Q: A phenylalanine in a loop marks this site on competence protein ComEA from Oceanospirillales, the target of an 88-residue minibinder.

The target sequence is: MSSLKSLGAAILLSTLAVSAHAGESNRLNINQASATEIDKTLVFVSEDTARSIVEYRDQHGKFNSIHELAKVKGVSKRLARYNRSRISFE

The starting binder is: QSVADYTDEQVEELLESYERLIEKNRSKMLEPAYEYMREAYEDLERALERRQAGEPQEEPIDENGQTLAELIREVLYLAKILERLSQQ

Structure prediction before any mutation:
């Protein structure tokens, strides 16, 4: 069932997911999340590292990629890579 | 004690205890988590070797951009996770 109808439904679902704003996403929005939410959601992230992420964001602006996130003190490339699937940059 | 003041002996003790904790909890970890724990061990071991060779401590090691102090902090935190896992 790989018809044009299936592609159209996928496009609509993508639009609805963005518009719905339902919070059904399993990914953490790293640009909106509090330090507490980061600490609870990302694996192997300490409370101190979670605070550093928020402080970096407040000083330098939104993260646009996993590479920018890895610039935060306490966030290694290993840590960022391991959590990539849990993070959105919206 | 500040992690910046860890002696070579203290880092060696941390590596030994951390490795014991990893292996004690092996059956409680899926392969990706186990690999993560082992990689952190290897990175700290490598960072200690670089310090013993006289390299500057404030420069990151290559693969993950971490200093020795940053690795000590990370491994201390991972060890606490493993200690809690051992209680379950």
């Amino acid at each position: 069932m790989s018809s044009l109808k299936s592609l159209g439904a996928a496009i609509l679902l993508s639009t609805l997911a963005v518009s719905a704003h339902a919070g059904e996403s399993n990914r953490l929005n790293i640009n909106q999340a509090s330090a507490t939410e980061i600490d609870k959601t990302l694996v192997f992230v300490s409370e101190d590292t979670a605070r550093s992420i928020v402080e970096y964001r407040d000083q330098h602006g939104k993260f646009n990629s996993i590479h920018e996130l890895a610039k935060v003190k306490g966030v290694s490339k290993r840590l960022a890579r391991y959590n990539r699937s849990r993070i959105s940059f919206e | 004690q500040s992690v910046a003041d860890y002696t070579d002996e203290q880092v060696e003790e941390l590596l030994e205890s951390y490795e014991r904790l990893i292996e004690k909890n092996r059956s409680k970890m899926l392969e990706p988590a186990y690999e993560y724990m082992r990689e952190a061990y290897e990175d700290l071991e490598r960072a200690l070797e670089r310090r013993q060779a006289g390299e500057p401590q404030e420069e990151p090691i290559d693969e993950n951009g971490q200093t020795l102090a940053e690795l000590i902090r990370e491994v201390l935190y991972l060890a606490k996770i493993l200690e809690r896992l051992s209680q379950q």

How do they meet?

A: All structures and binding effects here are computed, with none measured in an experiment. That phenylalanine, the target's Phe44, lies against Tyr36 and Met37 of binder helix 2 and Tyr77, Leu78 and Ile81 of helix 3. Nearby, the target's Arg78 forms salt bridges with the binder's Asp43 and Glu74. Each step makes swaps in the template, meaning the best binder so far.

Q: Does Tyr36→Phe tend to improve or spoil binding?

A: It seems to do neither in the predictions, so the template keeps tyrosine. Either ring rests against the target's Phe44, Arg78, Leu79 and Tyr82, which suggests that the hydroxyl adds little.

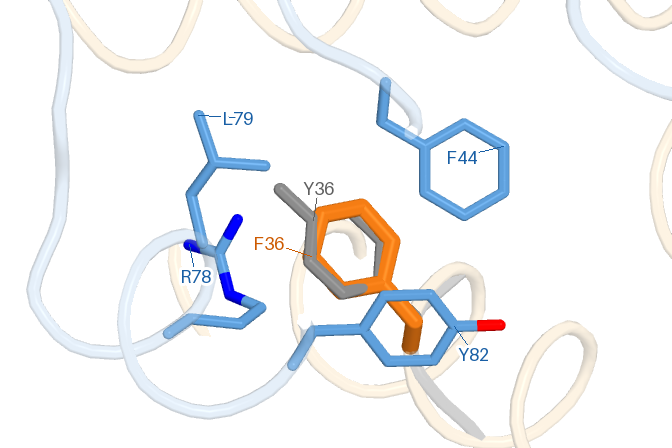
Tyr36→Phe is shown with the old side chain in gray, the new one in orange, and target Phe44, Arg78, Leu79 and Tyr82 in blue. Here and below, any dashes link polar atoms that lie close in one sampled model; the text goes by what most predictions agree on, which may be fewer bonds.

Q: What would you expect from Leu78→Glu?

A: Expect weaker binding, likely. The binder's leucine lies against target Phe44, while the glutamate variant cannot be placed reliably. Burying a charge beside that hydrophobic ring is probably costly.

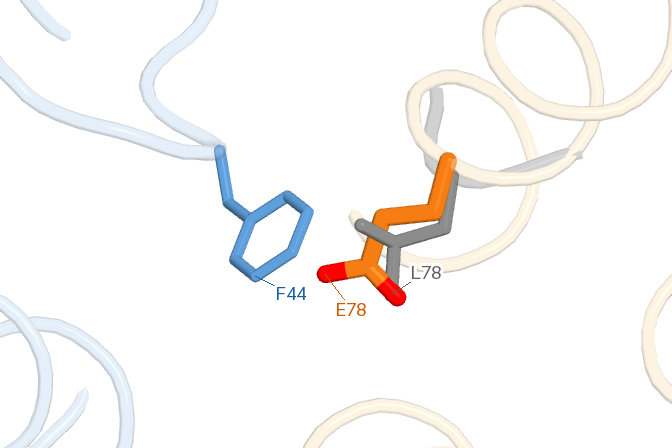
Leu78→Glu is laid onto the template's pose beside target Phe44.

Q: Does Arg73→Gln reduce binding?

A: No, predicted binding holds, and the template stays. Neither side chain at this helix 3 position keeps a steady hold on the target.

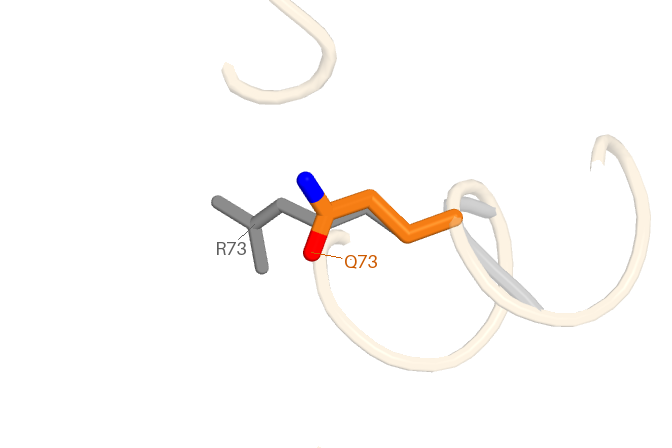
Arg73→Gln is shown with no target residue close enough to draw.

Q: Does Ala33→Ile + Gln66→Ala + Tyr77→Leu help or hurt?

A: It hurts predicted binding badly. In the template, Ala33 of helix 2 grazes target Phe44 and Tyr82, and loop residue Gln66 meets target Ser76 and hydrogen-bonds to Arg78. The binder's Tyr77 covers target Phe44, Val45 and Ser46, bonding to the Val45 backbone. The variant has no dependable placement. Lost hydrogen bonds or crowding could be responsible, but no swap is isolated.

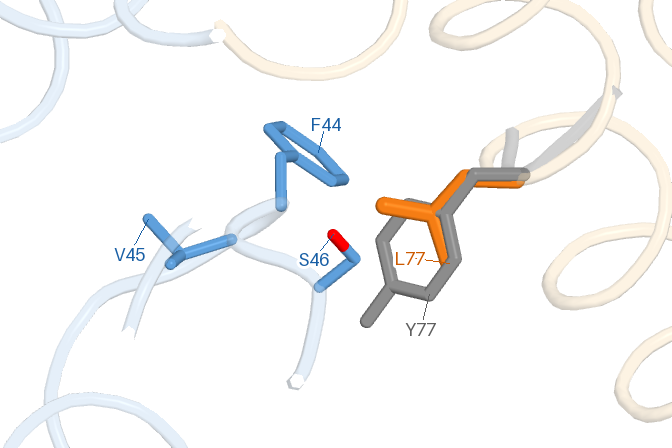
Tyr77→Leu is laid onto the template's pose by target Phe44, Val45 and Ser46.

Q: What should happen with Ala40→Leu + Glu63→Ala + Leu78→Tyr?

A: Expect much weaker binding. Beforehand, Ala40 in helix 2 brushes target Arg78, Glu63 in the loop brushes target Lys77, and Leu78 meets target Phe44. Afterward, the arrangement is uncertain. The larger side chains may not fit, though their effects cannot be separated from the lost charge.

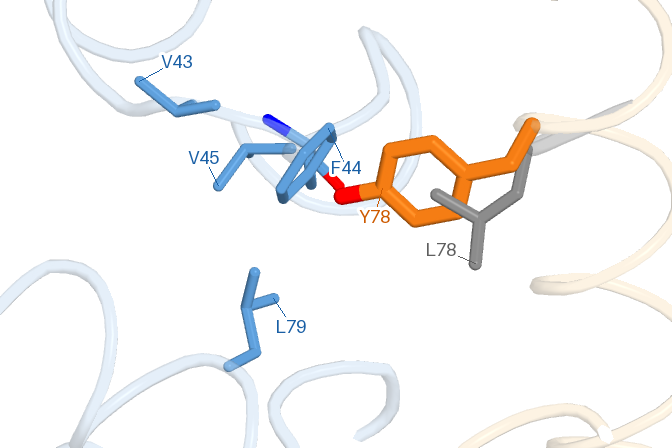
Leu78→Tyr is laid onto the template's pose among target Val43, Phe44, Val45 and Leu79.

Q: Does Pro60→Met reduce binding?

A: No, it greatly increases predicted binding, and this becomes the template. Neither residue at this loop position touches the target steadily, but the binder shifts. Its Ala33 backbone gains a hydrogen bond to target Tyr82, while its Asn64 settles against target Lys77 with a backbone-to-backbone hydrogen bond. Proline restricts the backbone, so removing it may let the loop adjust.

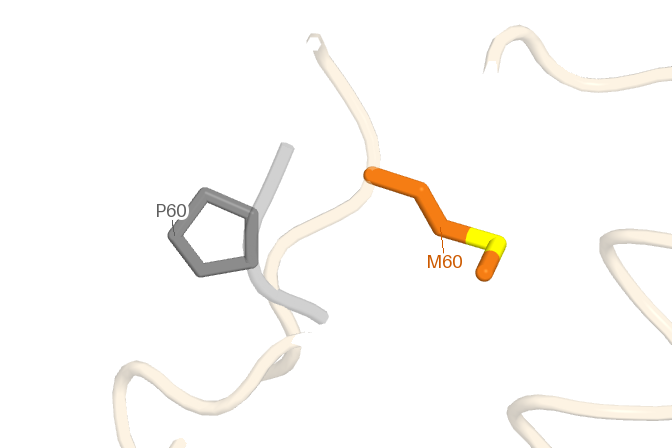
Pro60→Met is shown with no target residue within drawing range.

Q: Does Met29→Leu + Asn64→Gln + Leu68→Tyr tend to improve or spoil binding?

A: It is predicted to spoil it severely. Binder positions 29, in a loop, and 68, in helix 3, have no lasting target contact either way. Asn64 hydrogen-bonds to the target's Lys77 backbone and Arg81, whereas glutamine only skims them and Arg78. The bonds from binder Ala33 to target Tyr82 and binder Gln66 to target Arg78 also disappear.

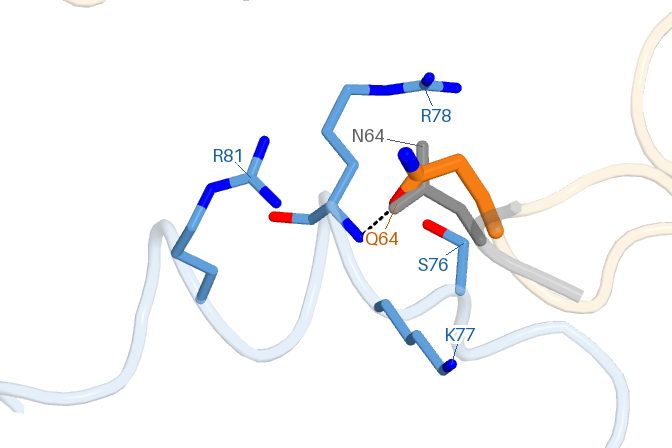
Asn64→Gln is shown near target Ser76, Lys77, Arg78 and Arg81.

Q: What would you expect from Glu19→Leu + Leu30→Pro + Asn64→Gln?

A: Expect far weaker binding. Position 19 in helix 1 has no steady contact, and loop position 30 goes from grazing target Ser14 to grazing Leu13. Gln64 bonds to the target's Arg78 backbone in place of asparagine's contacts, and binder Ala33 again loses its bond to target Tyr82. The recurring glutamine is a suspect, though other swaps accompany it.

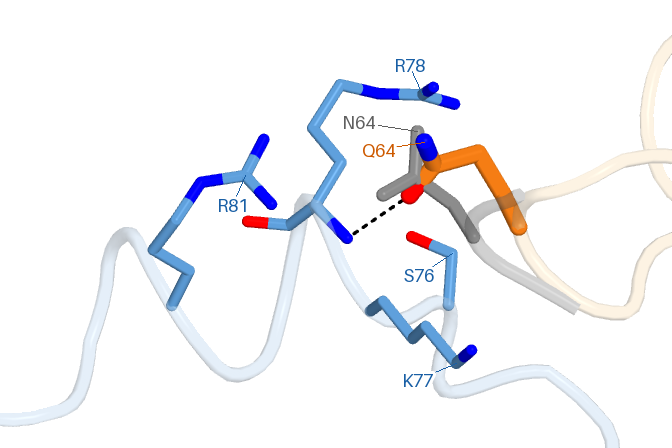
Asn64→Gln appears in this variant with target Ser76, Lys77, Arg78 and Arg81.

Q: Does Ala33→Val + Tyr36→Trp + Asn64→Trp reduce binding?

A: Yes, predicted binding falls sharply. All three positions touch the target in the template: Ala33 at Tyr82, Tyr36 across Phe44, Arg78, Leu79 and Tyr82, and Asn64 at Lys77 and Arg81. Each swap adds bulk and no reliable complex emerges, so overcrowding is plausible.

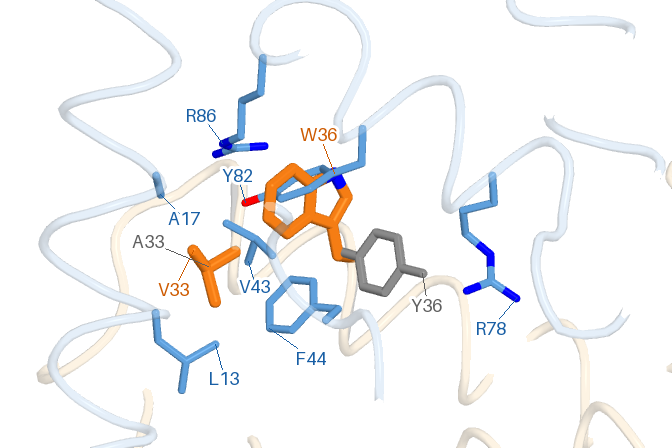
Tyr36→Trp + Ala33→Val is laid onto the template's pose near target residues including Phe44, Arg78 and Tyr82.

Q: Is Pro32→Ile + Glu39→Gln + Leu85→Val likely to improve or spoil binding?

A: It spoils modelled binding by a wide margin. In the template's helix 2, Pro32 leans on target Tyr82 and Glu39 on target Arg78, while Leu85 of helix 3 meets target Ala10. The variant's position is unresolved, so altered packing and lost charge remain only possible causes.

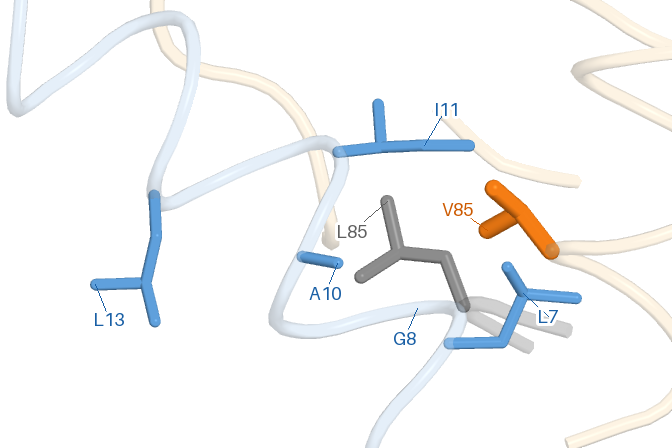
Leu85→Val is shown with target Leu7, Gly8, Ala10, Ile11 and Leu13.

Q: What would follow from Glu39→Leu + Tyr77→Asn + Leu85→Ser?

A: Expect much weaker binding. These swaps remove an acid beside target Arg78, a ring over target Phe44 to Ser46, and a hydrophobic contact with target Ala10. No trustworthy pose remains, and any of those losses could contribute.

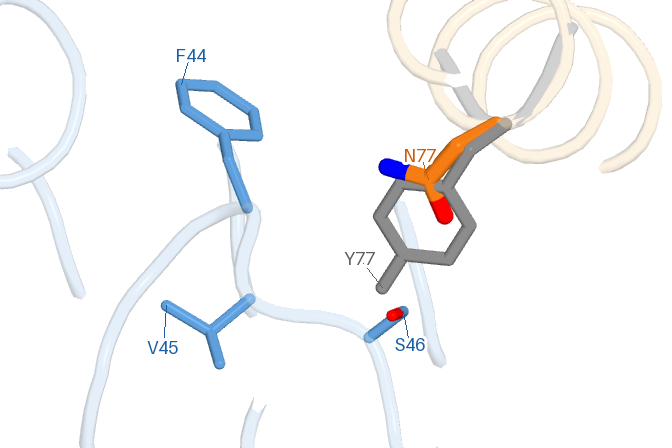
Tyr77→Asn is laid onto the template's pose beside target Phe44, Val45 and Ser46.

Q: Does Ala40→Glu reduce binding?

A: Yes, it greatly reduces predicted binding. Where alanine hardly reaches target Arg78, glutamate forms a salt bridge, as does binder Glu39 in the shifted pose. But the binder's Glu74 loses its bridge to that arginine, Gln66 loses its hydrogen bond to it, and Asn64 stops packing against target Lys77. Too many acids may be competing for one positive charge.

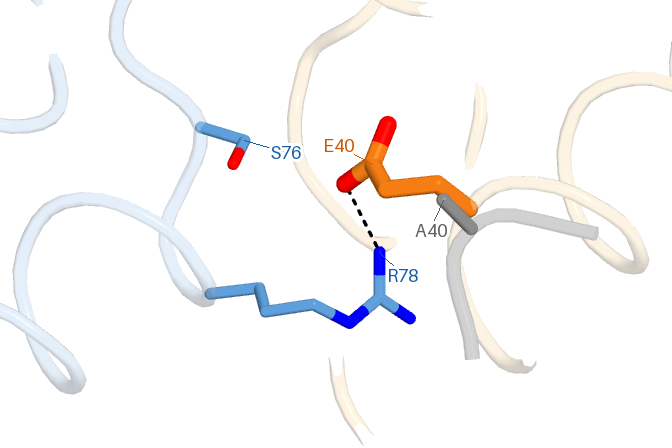
Ala40→Glu is shown with target Ser76 and Arg78.

Q: Does Leu30→Gly + Glu74→Asn + Tyr77→Gln help or hurt?

A: It is predicted to hurt a great deal. In the template, Leu30 just reaches target Ser14, Glu74 of helix 3 pairs with target Arg78, and Tyr77 covers the target's Phe44 loop. This variant has no convincing placement, like the others lacking Tyr77, although that ring is never replaced alone.

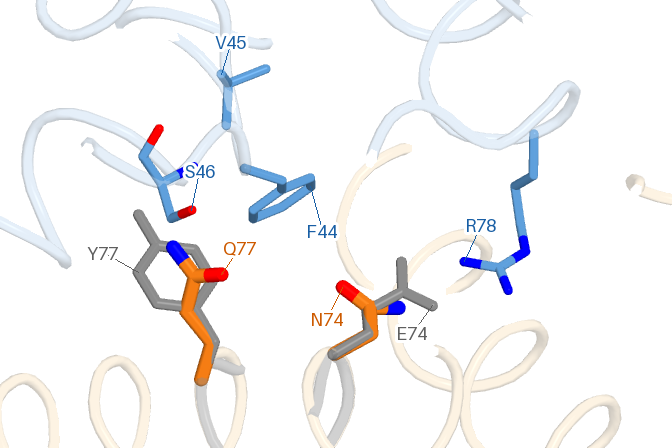
Tyr77→Gln + Glu74→Asn is laid onto the template's pose by target Phe44, Val45, Ser46 and Arg78.

Q: What would you expect from Asn64→Gln alone?

A: Expect far weaker binding. Asparagine's hydrogen bonds with target Lys77 and Arg81 give way to glancing contact with target Ser76 and Lys77. In this template, one extra methylene seems enough to unsettle the loop's fit.

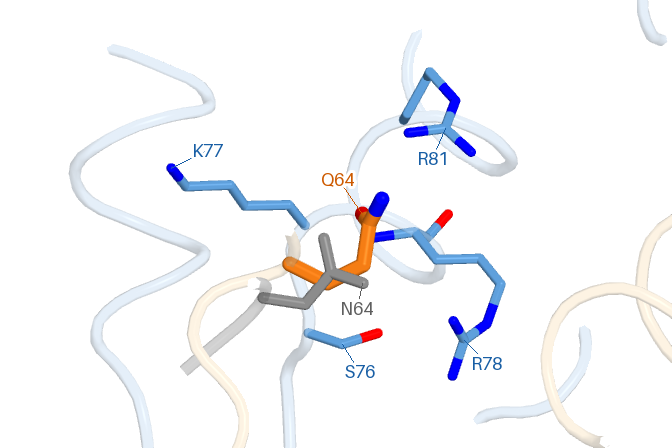
The single swap Asn64→Gln is shown with target Ser76, Lys77, Arg78 and Arg81.

Q: Does Ala40→Glu + Asn64→Gln + Glu74→Gln reduce binding?

A: No, it increases predicted binding, and all three swaps enter the template. The pose shifts, and binder position 74 trades its salt bridge with target Arg78 for a hydrogen bond to the target's Phe44 backbone. Binder Glu40 and Glu39 now bridge that arginine. Gln64 keeps the backbone bond with target Lys77, lies against Arg78 and bonds to its backbone.

Elsewhere, binder Glu70 gains a bond to the target's Gly74 backbone, binder Gln66 loses its bond to Arg78, and binder Arg73 approaches the like-charged target Lys73. Two of these swaps fare very poorly alone. Neutralizing Glu74 may make room for an acid at 40 and a pose that suits Gln64, but Glu74→Gln is not examined alone.

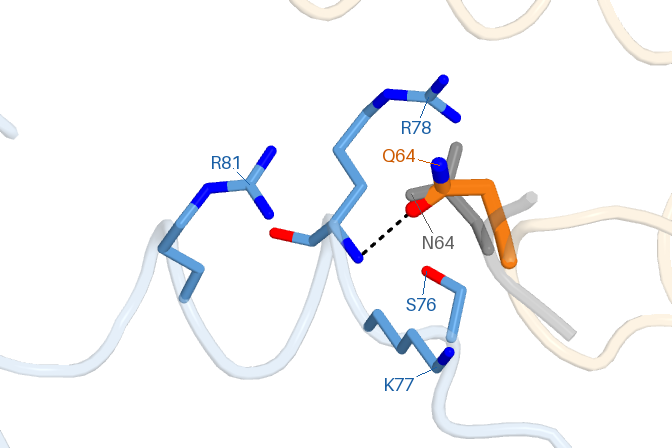
Asn64→Gln is shown within this combination beside target Ser76, Lys77, Arg78 and Arg81.

Q: Does Gln66→Arg + Glu70→Leu + Leu82→Val tend to improve or spoil binding?

A: It spoils predicted binding severely. Arg66 still meets target Ser76 but brings positive charge near target Arg78. Leu70 in helix 3 stays against target Lys73 but loses the bond to Gly74, and binder position 82 has no steady contact either way. Binder Gln64 picks up target Ser76 while losing its backbone bond with Lys77. Repulsion and lost bonds probably outweigh any relief from binder Arg73 leaving target Lys73.

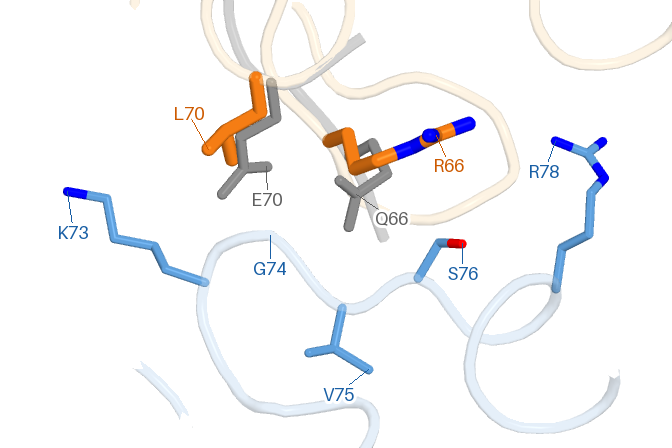
Gln66→Arg + Glu70→Leu is shown with target Lys73, Gly74, Val75, Ser76 and Arg78.

Q: What would you expect from Tyr6→Met + Leu30→Pro + Asp62→Asn?

A: Expect stronger binding, probably, and these loop swaps are kept. Positions 6 and 62 lack steady target contacts before and after. Leu30 grazes target Leu16 and Ala17, and proline grazes only Leu16. Binder Ala33 gains packing against target Phe44, and binder Glu40 against target Arg78. The swapped residues' own contacts do not explain the gain.

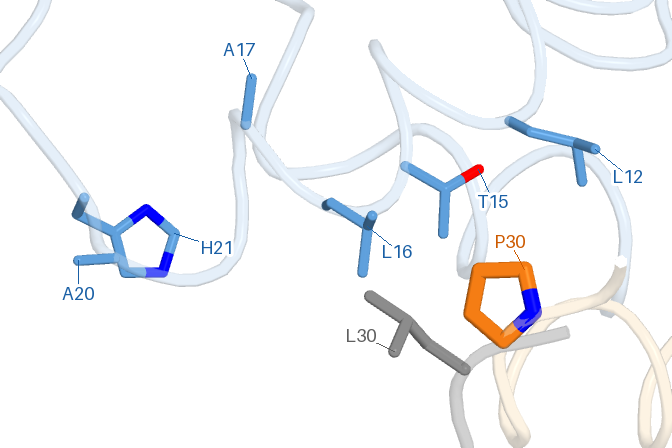
Leu30→Pro is shown near target residues including Leu12, Thr15, Leu16 and Ala17.

Q: Which design comes out best?

A: That last one, predicted to bind far better than the start, with a confidently modelled interface. It carries Tyr6→Met + Leu30→Pro + Ala40→Glu + Pro60→Met + Asp62→Asn + Asn64→Gln + Glu74→Gln.

Its sequence is: QSVADMTDEQVEELLESYERLIEKNRSKMPEPAYEYMREEYEDLERALERRQAGEPQEEMINEQGQTLAELIRQVLYLAKILERLSQQ

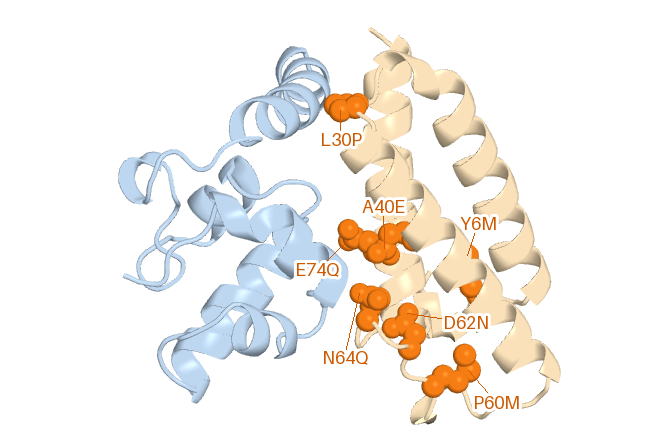
The whole final complex shows the target in pale blue, the binder in pale orange, and side chains that differ from the start as orange spheres.

Q: What does this target want from a binder?

A: The predictions favor a hydrophobic pocket for target Phe44, built from a small Ala33, an aromatic ring at 36, Met37, Tyr77, Leu78 and Ile81. For target Arg78, they favor acids at binder positions 39, 40 and 43, with Glu40 accompanied by neutral glutamines at 64 and 74. Those glutamines, Glu70 and Tyr77 hydrogen-bond to the target's backbone. Away from the contact surface, methionine is preferred to proline at binder position 60.

They disfavor an acid at binder position 78, and Glu40 or Gln64 introduced alone. Less certainly, because the swaps come in groups, they argue against losing the binder's Tyr77, adding bulk to the pocket, or placing positive charge beside target Arg78.